# A nanobody interface with an McjB domain protein

The target was the microcin J25-processing protein McjB C-terminal domain-containing protein of Sandaracinus amylolyticus.

Target sequence: MRYVALRIELAHRYRSDPLDALLTSLDGSSRRVPATREDVAEAIRLGERVARHWPVGSDTCLFRALARYALLHEAGHAPRFVMGIDEDDVAKGHAWVELAGVPFLEPRSPRFRRTLEHPPRA

Starting nanobody, numbered sequentially along the chain: QVQLQESGGGLVQAGGSLRLSCAASGYTFHIYLMGWYRQAPGKEREFVAAIVFTGITFYADSVKGRFTISRDNAKNTVYLQMNSLKPEDTAVYYCAAVGAGRFGADYWGQGTQVTVSS

A model of the two together, with the target as the first chain:
């Protein structure tokens, strides 16, 4: 399954690459598997269910967001990777992905002050 | 493992200024955020200021406009310029760092005393 393979690869690469370089490399991937937004969402939902029951490395919002970003990009969409921190407690944060400015597969809209966006805004 | 070393604390009169420094060493590759917390005697530790590696800053309301945080990413060092100091700023100031793989303070310094006299 592509999702699980991505999670393993991302866990390995995170040990050696800075986050901005890792995101840039995902943009340059030659792997293209066109799919609708809904088909990608279903593949991600399945893969995340598998990952909750199988230790493929750290199961954090960071690695979930990176895998979602990579799959959406490989499917021909234009995802945006976002990180933010809690305005009331800067030690709390979240990472997520957006399509056309809308959070993707988030149970509710994240309410975090944005600290990183990839690609960067102008 | 990350080590944090604070410096620059001391005694200053009200209205005066101090500049704190915090140098990070060790496995600093993925430090996402660095910042300052403070603890006055008999009080809980409170957030003061933080800066993300991208340069975005956060301040507690009580210090906004008087304190400025900055970061030298090449040196993994943050600075806290404290102006217009008040007796209520008296506290031990702690440097903190957060790694990008987790959201929560992972590393703390030993603290530096700031005392503001009237």
């Amino acid at each position: 399954m592509r999702y699980v393979a991505l999670r393993i690869e991302l866990a390995h690469r995170y040990r050696s690459d800075p986050l901005d370089a890792l995101l840039t490399s995902l943009d340059g991937s030659s792997r293209r598997v066109p799919a609708t937004r809904e088909d990608v969402a279903e593949a991600i939902r399945l893969g995340e269910r598998v990952a909750r029951h199988w230790p493929v490395g750290s199961d954090t919002c960071l690695f979930r967001a990176l895998a979602r970003y990579a799959l959406l990009h490989e499917a021909g969409h234009a995802p945006r990777f976002v990180m933010g921190i809690d305005e009331d407690d800067v030690a709390k944060g979240h990472a997520w992905v957006e399509l056309a400015g809308v959070p993707f597969l988030e149970p509710r809209s994240p309410r975090f002050r944005r600290t990183l966006e990839h690609p960067p805004r102008a | 493992q990350v080590q944090l070393q604070e410096s620059g604390g001391g005694l200053v009169q009200a209205g005066g200024s101090l500049r704190l420094s915090c140098a990070a060493s060790g496995y600093t590759f993925h430090i996402y955020l660095m910042g300052w917390y403070r603890q006055a005697p008999g009080k809980e530790r409170e957030f003061v200021a933080a800066i993300v590696f991208t340069g975005i800053t956060f301040y507690a309301d009580s210090v906004k406009g008087r304190f400025t945080i900055s970061r030298d990413n090449a040196k993994n060092t943050v600075y806290l310029q404290m102006n217009s100091l008040k007796p209520e700023d008296t506290a031990v100031y702690y440097c903190a760092a957060v790694g990008a793989g987790r959201f929560g303070a992972d590393y703390w310094g030993q603290g530096t005393q700031v005392t503001v006299s009237s």

All structures and effects on binding were computed, and none was tested experimentally.

## The aromatic contacts of the three CDRs

The first mutant, Tyr32 to Ala with Gly101 to Ala, was predicted to bind worse than the starting nanobody, which remained the baseline. In CDR1, Tyr32 had packed against target Met83 and Ile85 and hydrogen-bonded to Thr115. In CDR3, the Gly101 backbone had bonded to target Tyr14. The mutant could not be placed reliably. Losing the ring was a plausible cause, but the mutations were not separated.

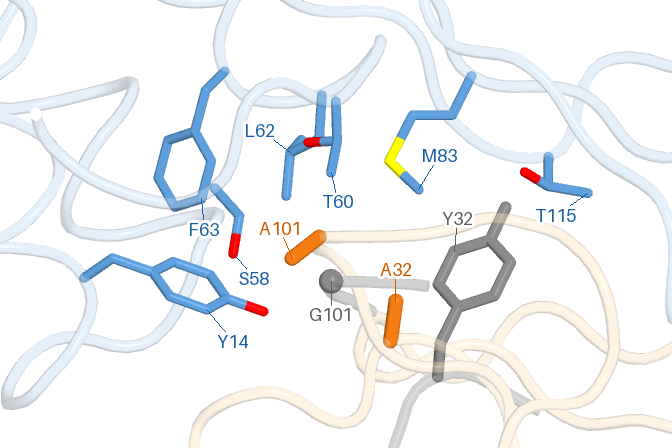
Tyr32 to Ala and Gly101 to Ala, with old side chains gray, new ones orange, and target residues, including Tyr14, Met83 and Thr115, blue. These views use one predicted model apiece and draw its polar contacts as dashes; some don't hold up in repeat predictions, and the text doesn't count them.

With Val52 to Met and Phe58 to Ser in CDR2, the modelled interface was likely worse than the baseline's. Both original residues had rested on target Thr115, and the phenylalanine also covered target Ile85, Val90 and Arg113. No convincing complex emerged, so crowding by methionine and lost hydrophobic cover both remained possible explanations.

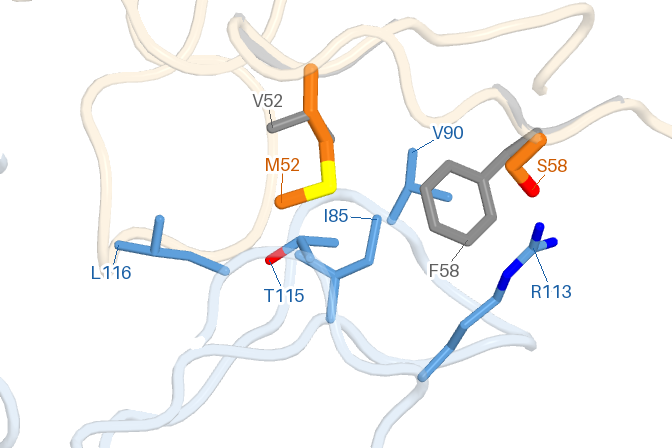
Val52 to Met and Phe58 to Ser, overlaid on the earlier pose beside target Ile85, Val90, Arg113 and Thr115.

Phe103 to Tyr in CDR3 was a predicted loss against the baseline. The phenylalanine had sat against target Cys61, Met83, Gly93 and His94. One added hydroxyl left the binding mode uncertain, suggesting that this site offered it either too little room or no hydrogen-bond partner.

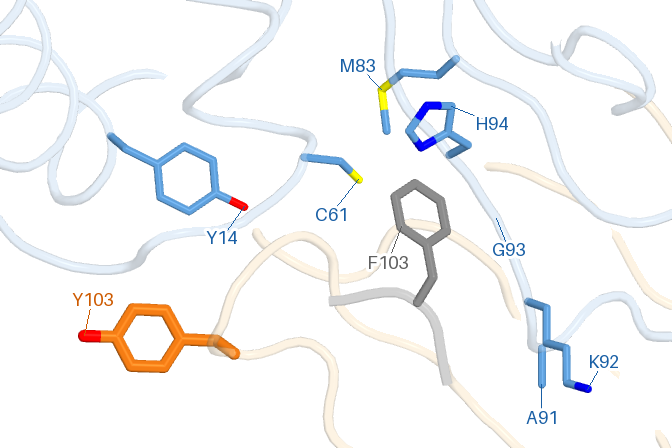
Phe103 to Tyr, overlaid on the earlier pose among target Cys61, Met83, Gly93 and His94.

## Around target Tyr14 and Ile85

With His30 changed to Ser in CDR1, the nanobody was expected to bind about equally well, and the baseline stood. Histidine had packed against target Tyr14 and bonded to its backbone, whereas serine only grazed it. Binder Leu33 gained contact with target Ile85, perhaps compensating.

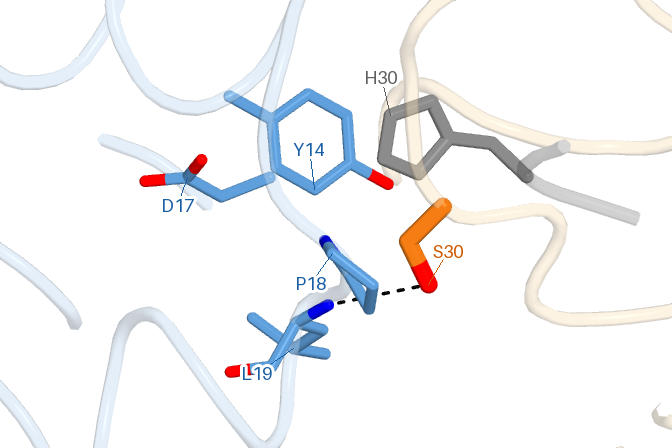
His30 to Ser beside target Tyr14, Asp17, Pro18 and Leu19.

Ala100 to Tyr in CDR3 gave a modelled interface likely equal to the baseline's and was not kept. Alanine had only brushed target Tyr14, Leu62 and Met83. Tyrosine packed against target Tyr14 and Leu19, and its backbone bonded to the former, yet these extra contacts brought no evident advantage.

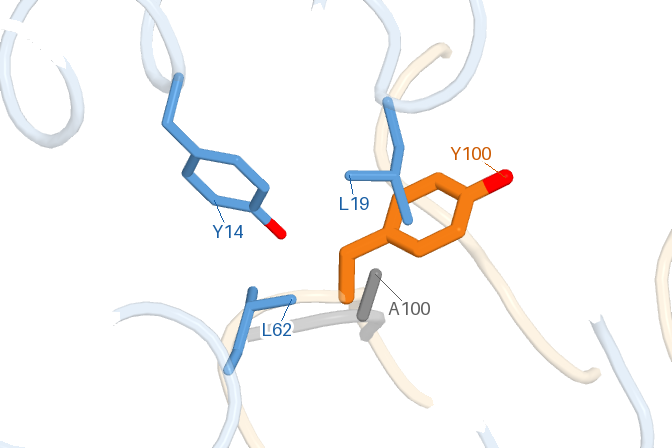
Ala100 to Tyr near target Tyr14, Leu19 and Leu62.

The computed outcome for Leu33 to Glu in CDR1 with Phe53 to Ala in CDR2 was a loss. The leucine had lightly touched target Ile85 and Val90, and the phenylalanine target Leu116. Such marginal contacts hardly explained why the mutant lacked a dependable pose. A charge near nonpolar surface, or poorer support for the loops, may have contributed.

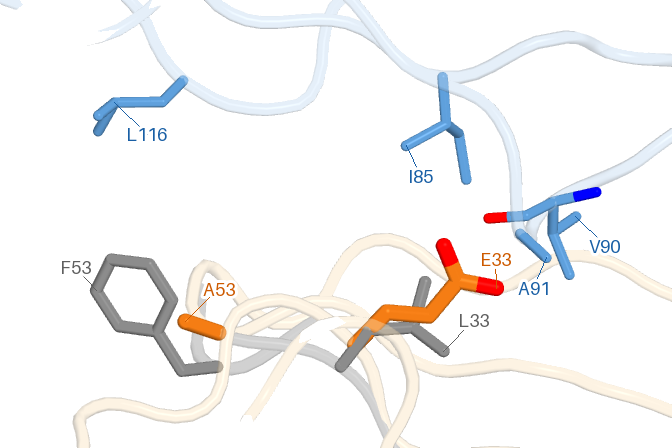
Leu33 to Glu and Phe53 to Ala, overlaid on the earlier pose near target Ile85, Val90 and Leu116.

After Phe103 to Trp, the nanobody was predicted to bind about as well as the baseline, so phenylalanine stayed. The indole kept target Met83 and Gly93 but traded Cys61 and His94 for Ile85. Binder Tyr27 also gained a hydrogen bond to the target Arg15 backbone. Tolerance of this larger ring suggested that tyrosine's problem had been its hydroxyl more than its overall bulk.

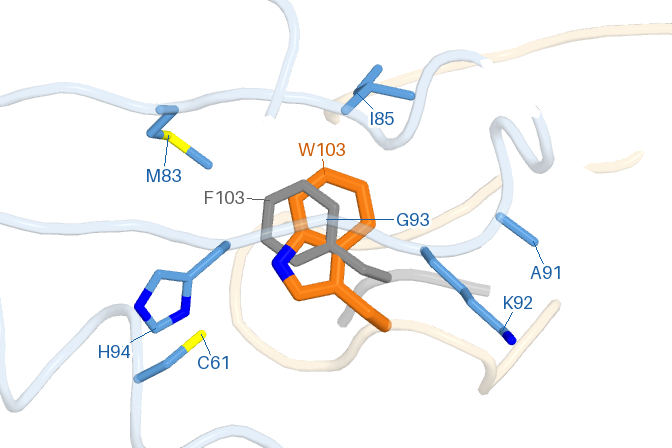
Phe103 to Trp among target Cys61, Met83, Ile85, Gly93 and His94.

## CDR1 and CDR3 along the target's Tyr14–Leu19 stretch

For Phe29 to His in CDR1, the modelled interface was likely better, and this mutant became the baseline. Phenylalanine had lain across target Ser16, Asp17 and Pro18. Histidine kept the proline contact and hydrogen-bonded to the target Arg15 backbone, as binder Tyr27 now did too. A smaller, polar ring may have suited this largely polar stretch.

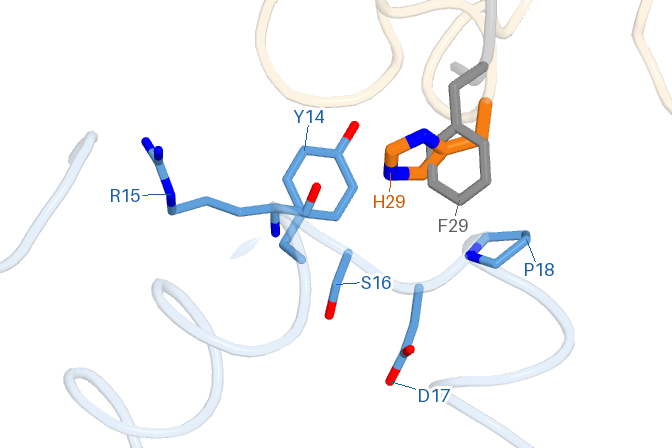
Phe29 to His beside target Arg15, Ser16, Asp17 and Pro18.

Ala100 to Met was a predicted gain over that baseline and was carried forward. The alanine backbone had by then bonded to target Tyr14, whereas methionine packed against target Leu19. Binder Val98 gained contact with target Ala91, while binder His29 lost its new hydrogen bond and binder Phe58 lost contact with target Glu87. A flexible hydrophobic chain may have fitted well here, but reaching target Leu19 was not a full explanation, since tyrosine had done so without benefit on the earlier baseline.

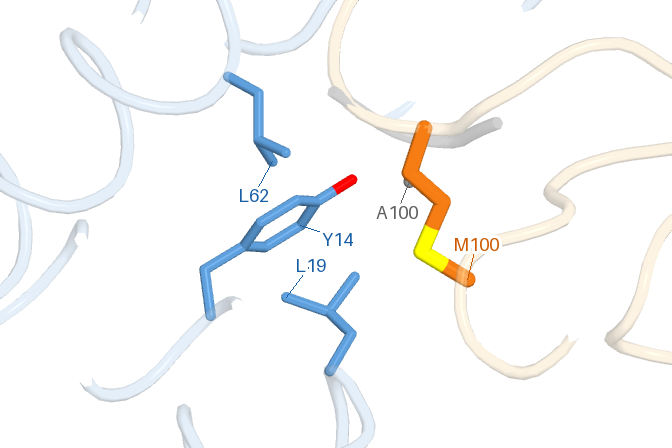
Ala100 to Met near target Tyr14, Leu19 and Leu62.

With Gly101 to Ala and Gly104 to Ser in CDR3, the nanobody was expected to bind better, and both mutations were kept. Binder residue 101 retained its backbone bond to target Thr60 and exchanged the one to Tyr14 for packing. Binder residue 104 lost its backbone pairing with target Ala91. Elsewhere, binder His30 reached target Pro18, and binder Tyr32 bonded to the target Gly84 backbone. Replacing glycines may have steadied the loop, though neither mutation could be credited alone. The result also pointed toward Tyr32 to Ala as the first mutant's problem.

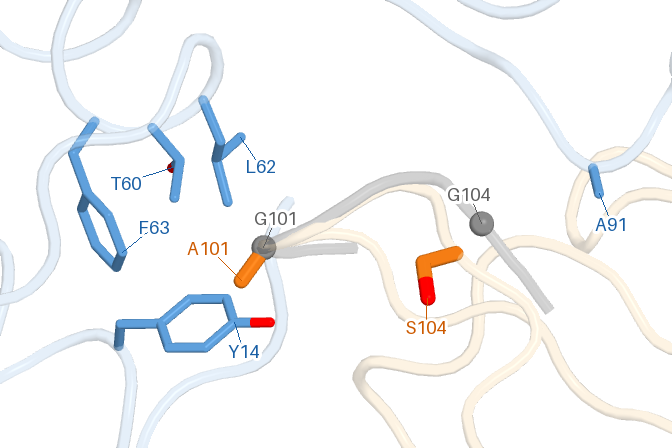
Gly101 to Ala and Gly104 to Ser with target Tyr14, Thr60 and Ala91.

## The target's strands and the loop at Val90 and Ala91

Thr54 to Leu in CDR2 with Val98 to Ser in CDR3 gave a modelled interface likely far worse than the baseline's. Leucine packed against target Leu116 but could not replace threonine's hydrogen bond to the target Thr115 backbone, and serine gave up valine's contact with target Ala91. Although binder Phe53 also reached target Leu116, binder Tyr32 lost its bond to target Gly84, and binder Leu33 left target Val90. Either mutation could have been responsible.

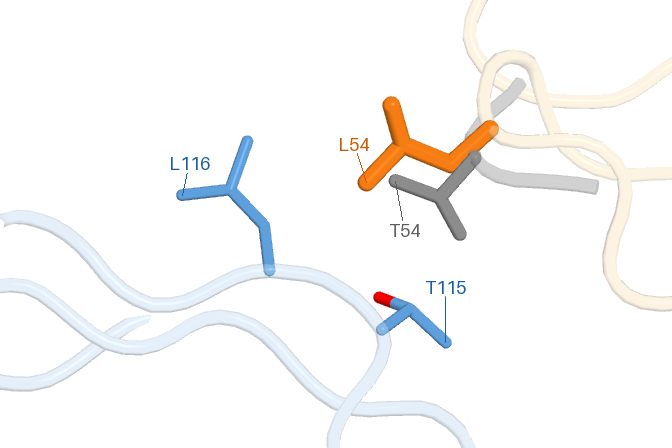
Thr54 to Leu beside target Thr115 and Leu116.

Tyr32 to Lys was a large predicted loss. Tyrosine had packed against target Met83, Ile85 and Thr115 and hydrogen-bonded to Gly84 and Thr115, and lysine kept only the Met83 contact. Binder His30 also lost its hold on target Asp17 and Pro18, while binder Ser104 gained a backbone bond to target Ala91. A flexible, charged chain apparently could not replace a ring that supplied both broad packing and a well-placed hydroxyl.

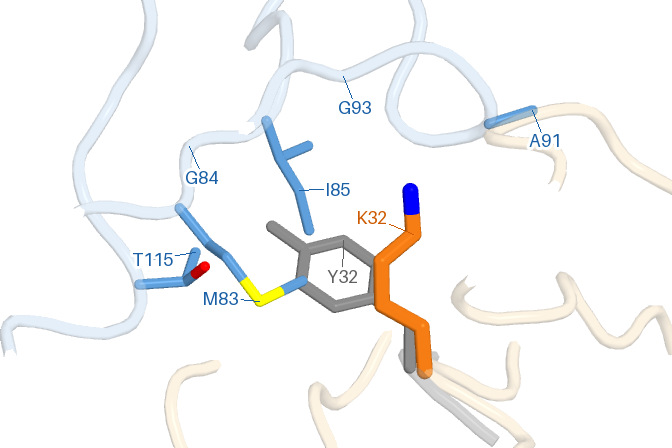
Tyr32 to Lys among target Met83, Gly84, Ile85 and Thr115.

Given Phe58 to Leu in CDR2 and Ala105 to Ile in CDR3, the nanobody was predicted to bind better, and it became the baseline. Leucine kept target Val90 but released Ile85 and Arg113, and binder Leu33 lost its packing against target Val90. Isoleucine reached target Ala91, where alanine had made no consistent contact. That added hydrophobic contact may have outweighed the losses, although the mutations were only tested together.

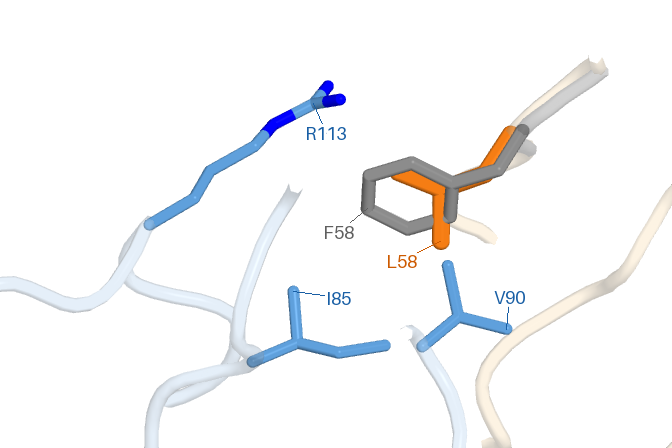
Phe58 to Leu near target Ile85, Val90 and Arg113.

For Phe53 to Asp with Phe103 to Tyr, the computed interface was likely far worse than the baseline's. Both rings had touched target Met83, and binder Phe103 also lay against target Cys61, Gly93, His94 and Ala95. The mutant had no trustworthy placement. Added polarity around the methionine was a plausible cause, but tyrosine had already been unfavorable alone, leaving aspartate's share unknown.

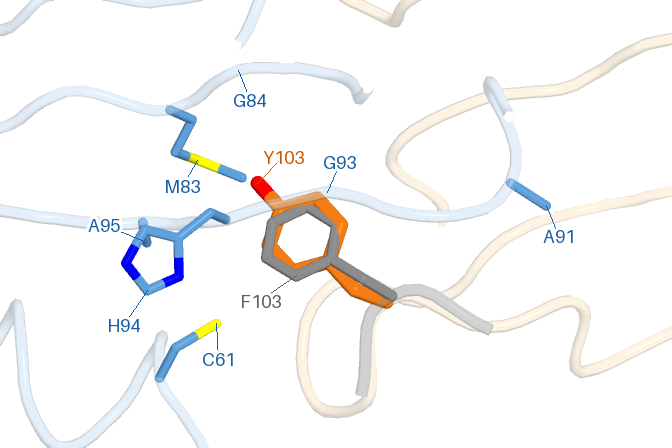
Phe103 to Tyr among target Cys61, Met83, Gly93, His94 and Ala95.

The predicted outcome for Ser104 to Trp was a loss relative to the baseline. Both side chains only skimmed target Ala91, so the contacts did not explain it. The bulky indole may have disturbed CDR3 without finding a surface to cover.

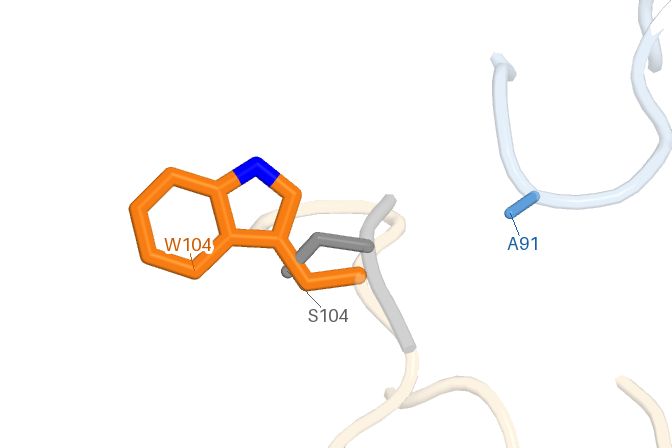
Ser104 to Trp beside target Ala91.

With Thr54 changed to Asn, the nanobody was expected to bind about equally well, and threonine stayed. Asparagine preserved the hydrogen bond to the target Thr115 backbone and packed against that residue instead of Leu116. Binder Phe53 shifted from target Met83 to Leu116, binder Ile56 shifted from target Thr115 to Arg113, and the binder Ala101 backbone bonded to target Tyr14. Taken with the leucine mutant, this suggested that a small hydrogen-bonding side chain suited the position.

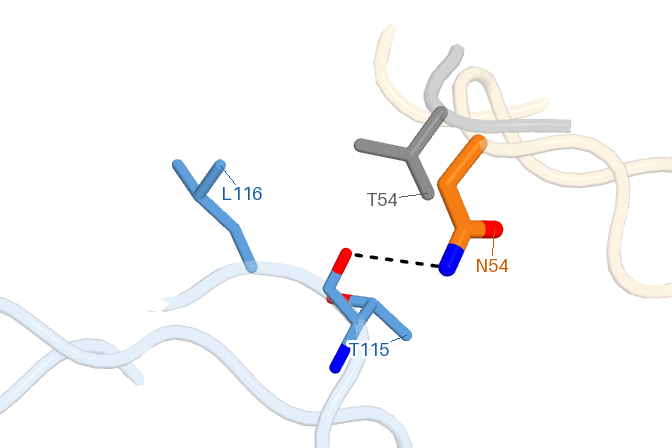
Thr54 to Asn beside target Thr115 and Leu116.

## The whole interface

The best design carried Phe29 to His, Phe58 to Leu, Ala100 to Met, Gly101 to Ala, Gly104 to Ser and Ala105 to Ile. It was predicted to bind far better than the starting nanobody, with a confidently modelled interface.

Final sequence: QVQLQESGGGLVQAGGSLRLSCAASGYTHHIYLMGWYRQAPGKEREFVAAIVFTGITLYADSVKGRFTISRDNAKNTVYLQMNSLKPEDTAVYYCAAVGMARFSIDYWGQGTQVTVSS

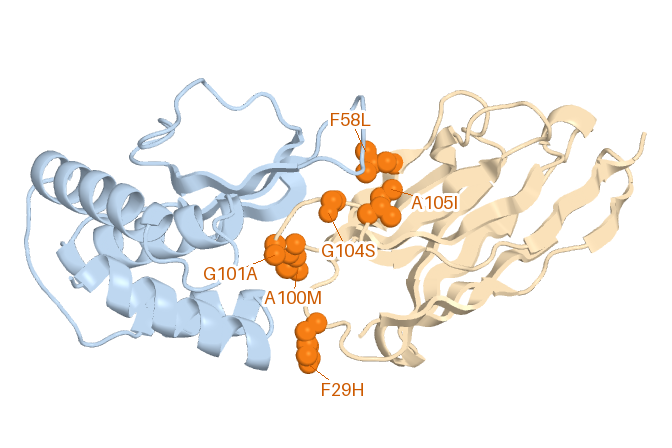
The final complex, with the target pale blue, the binder pale orange and side chains that differ from the start as orange spheres.

The predictions favored an aromatic core around target Met83. Binder Tyr32 combined packing with hydrogen bonds to target Gly84 and Thr115, while binder position 103 suited phenylalanine and tolerated tryptophan. Beside this core, threonine or asparagine at binder position 54 could bond to the target Thr115 backbone.

Farther out, the favored designs placed binder His29 against target Pro18 and binder Met100 against target Leu19 and Met83. The other predicted gains came in pairs: small Ala101 and Ser104 in place of the binder's glycines, and aliphatic Leu58 and Ile105 against target Val90 and Ala91, respectively.

The predictions disfavored lysine at binder position 32, tyrosine at 103 and tryptophan at 104. Paired mutations that replaced hydrophobic residues with serine or an acid also fared poorly, though individual blame remained uncertain. Extra contacts alone did not ensure better predicted binding, and every gain left the aromatic core intact.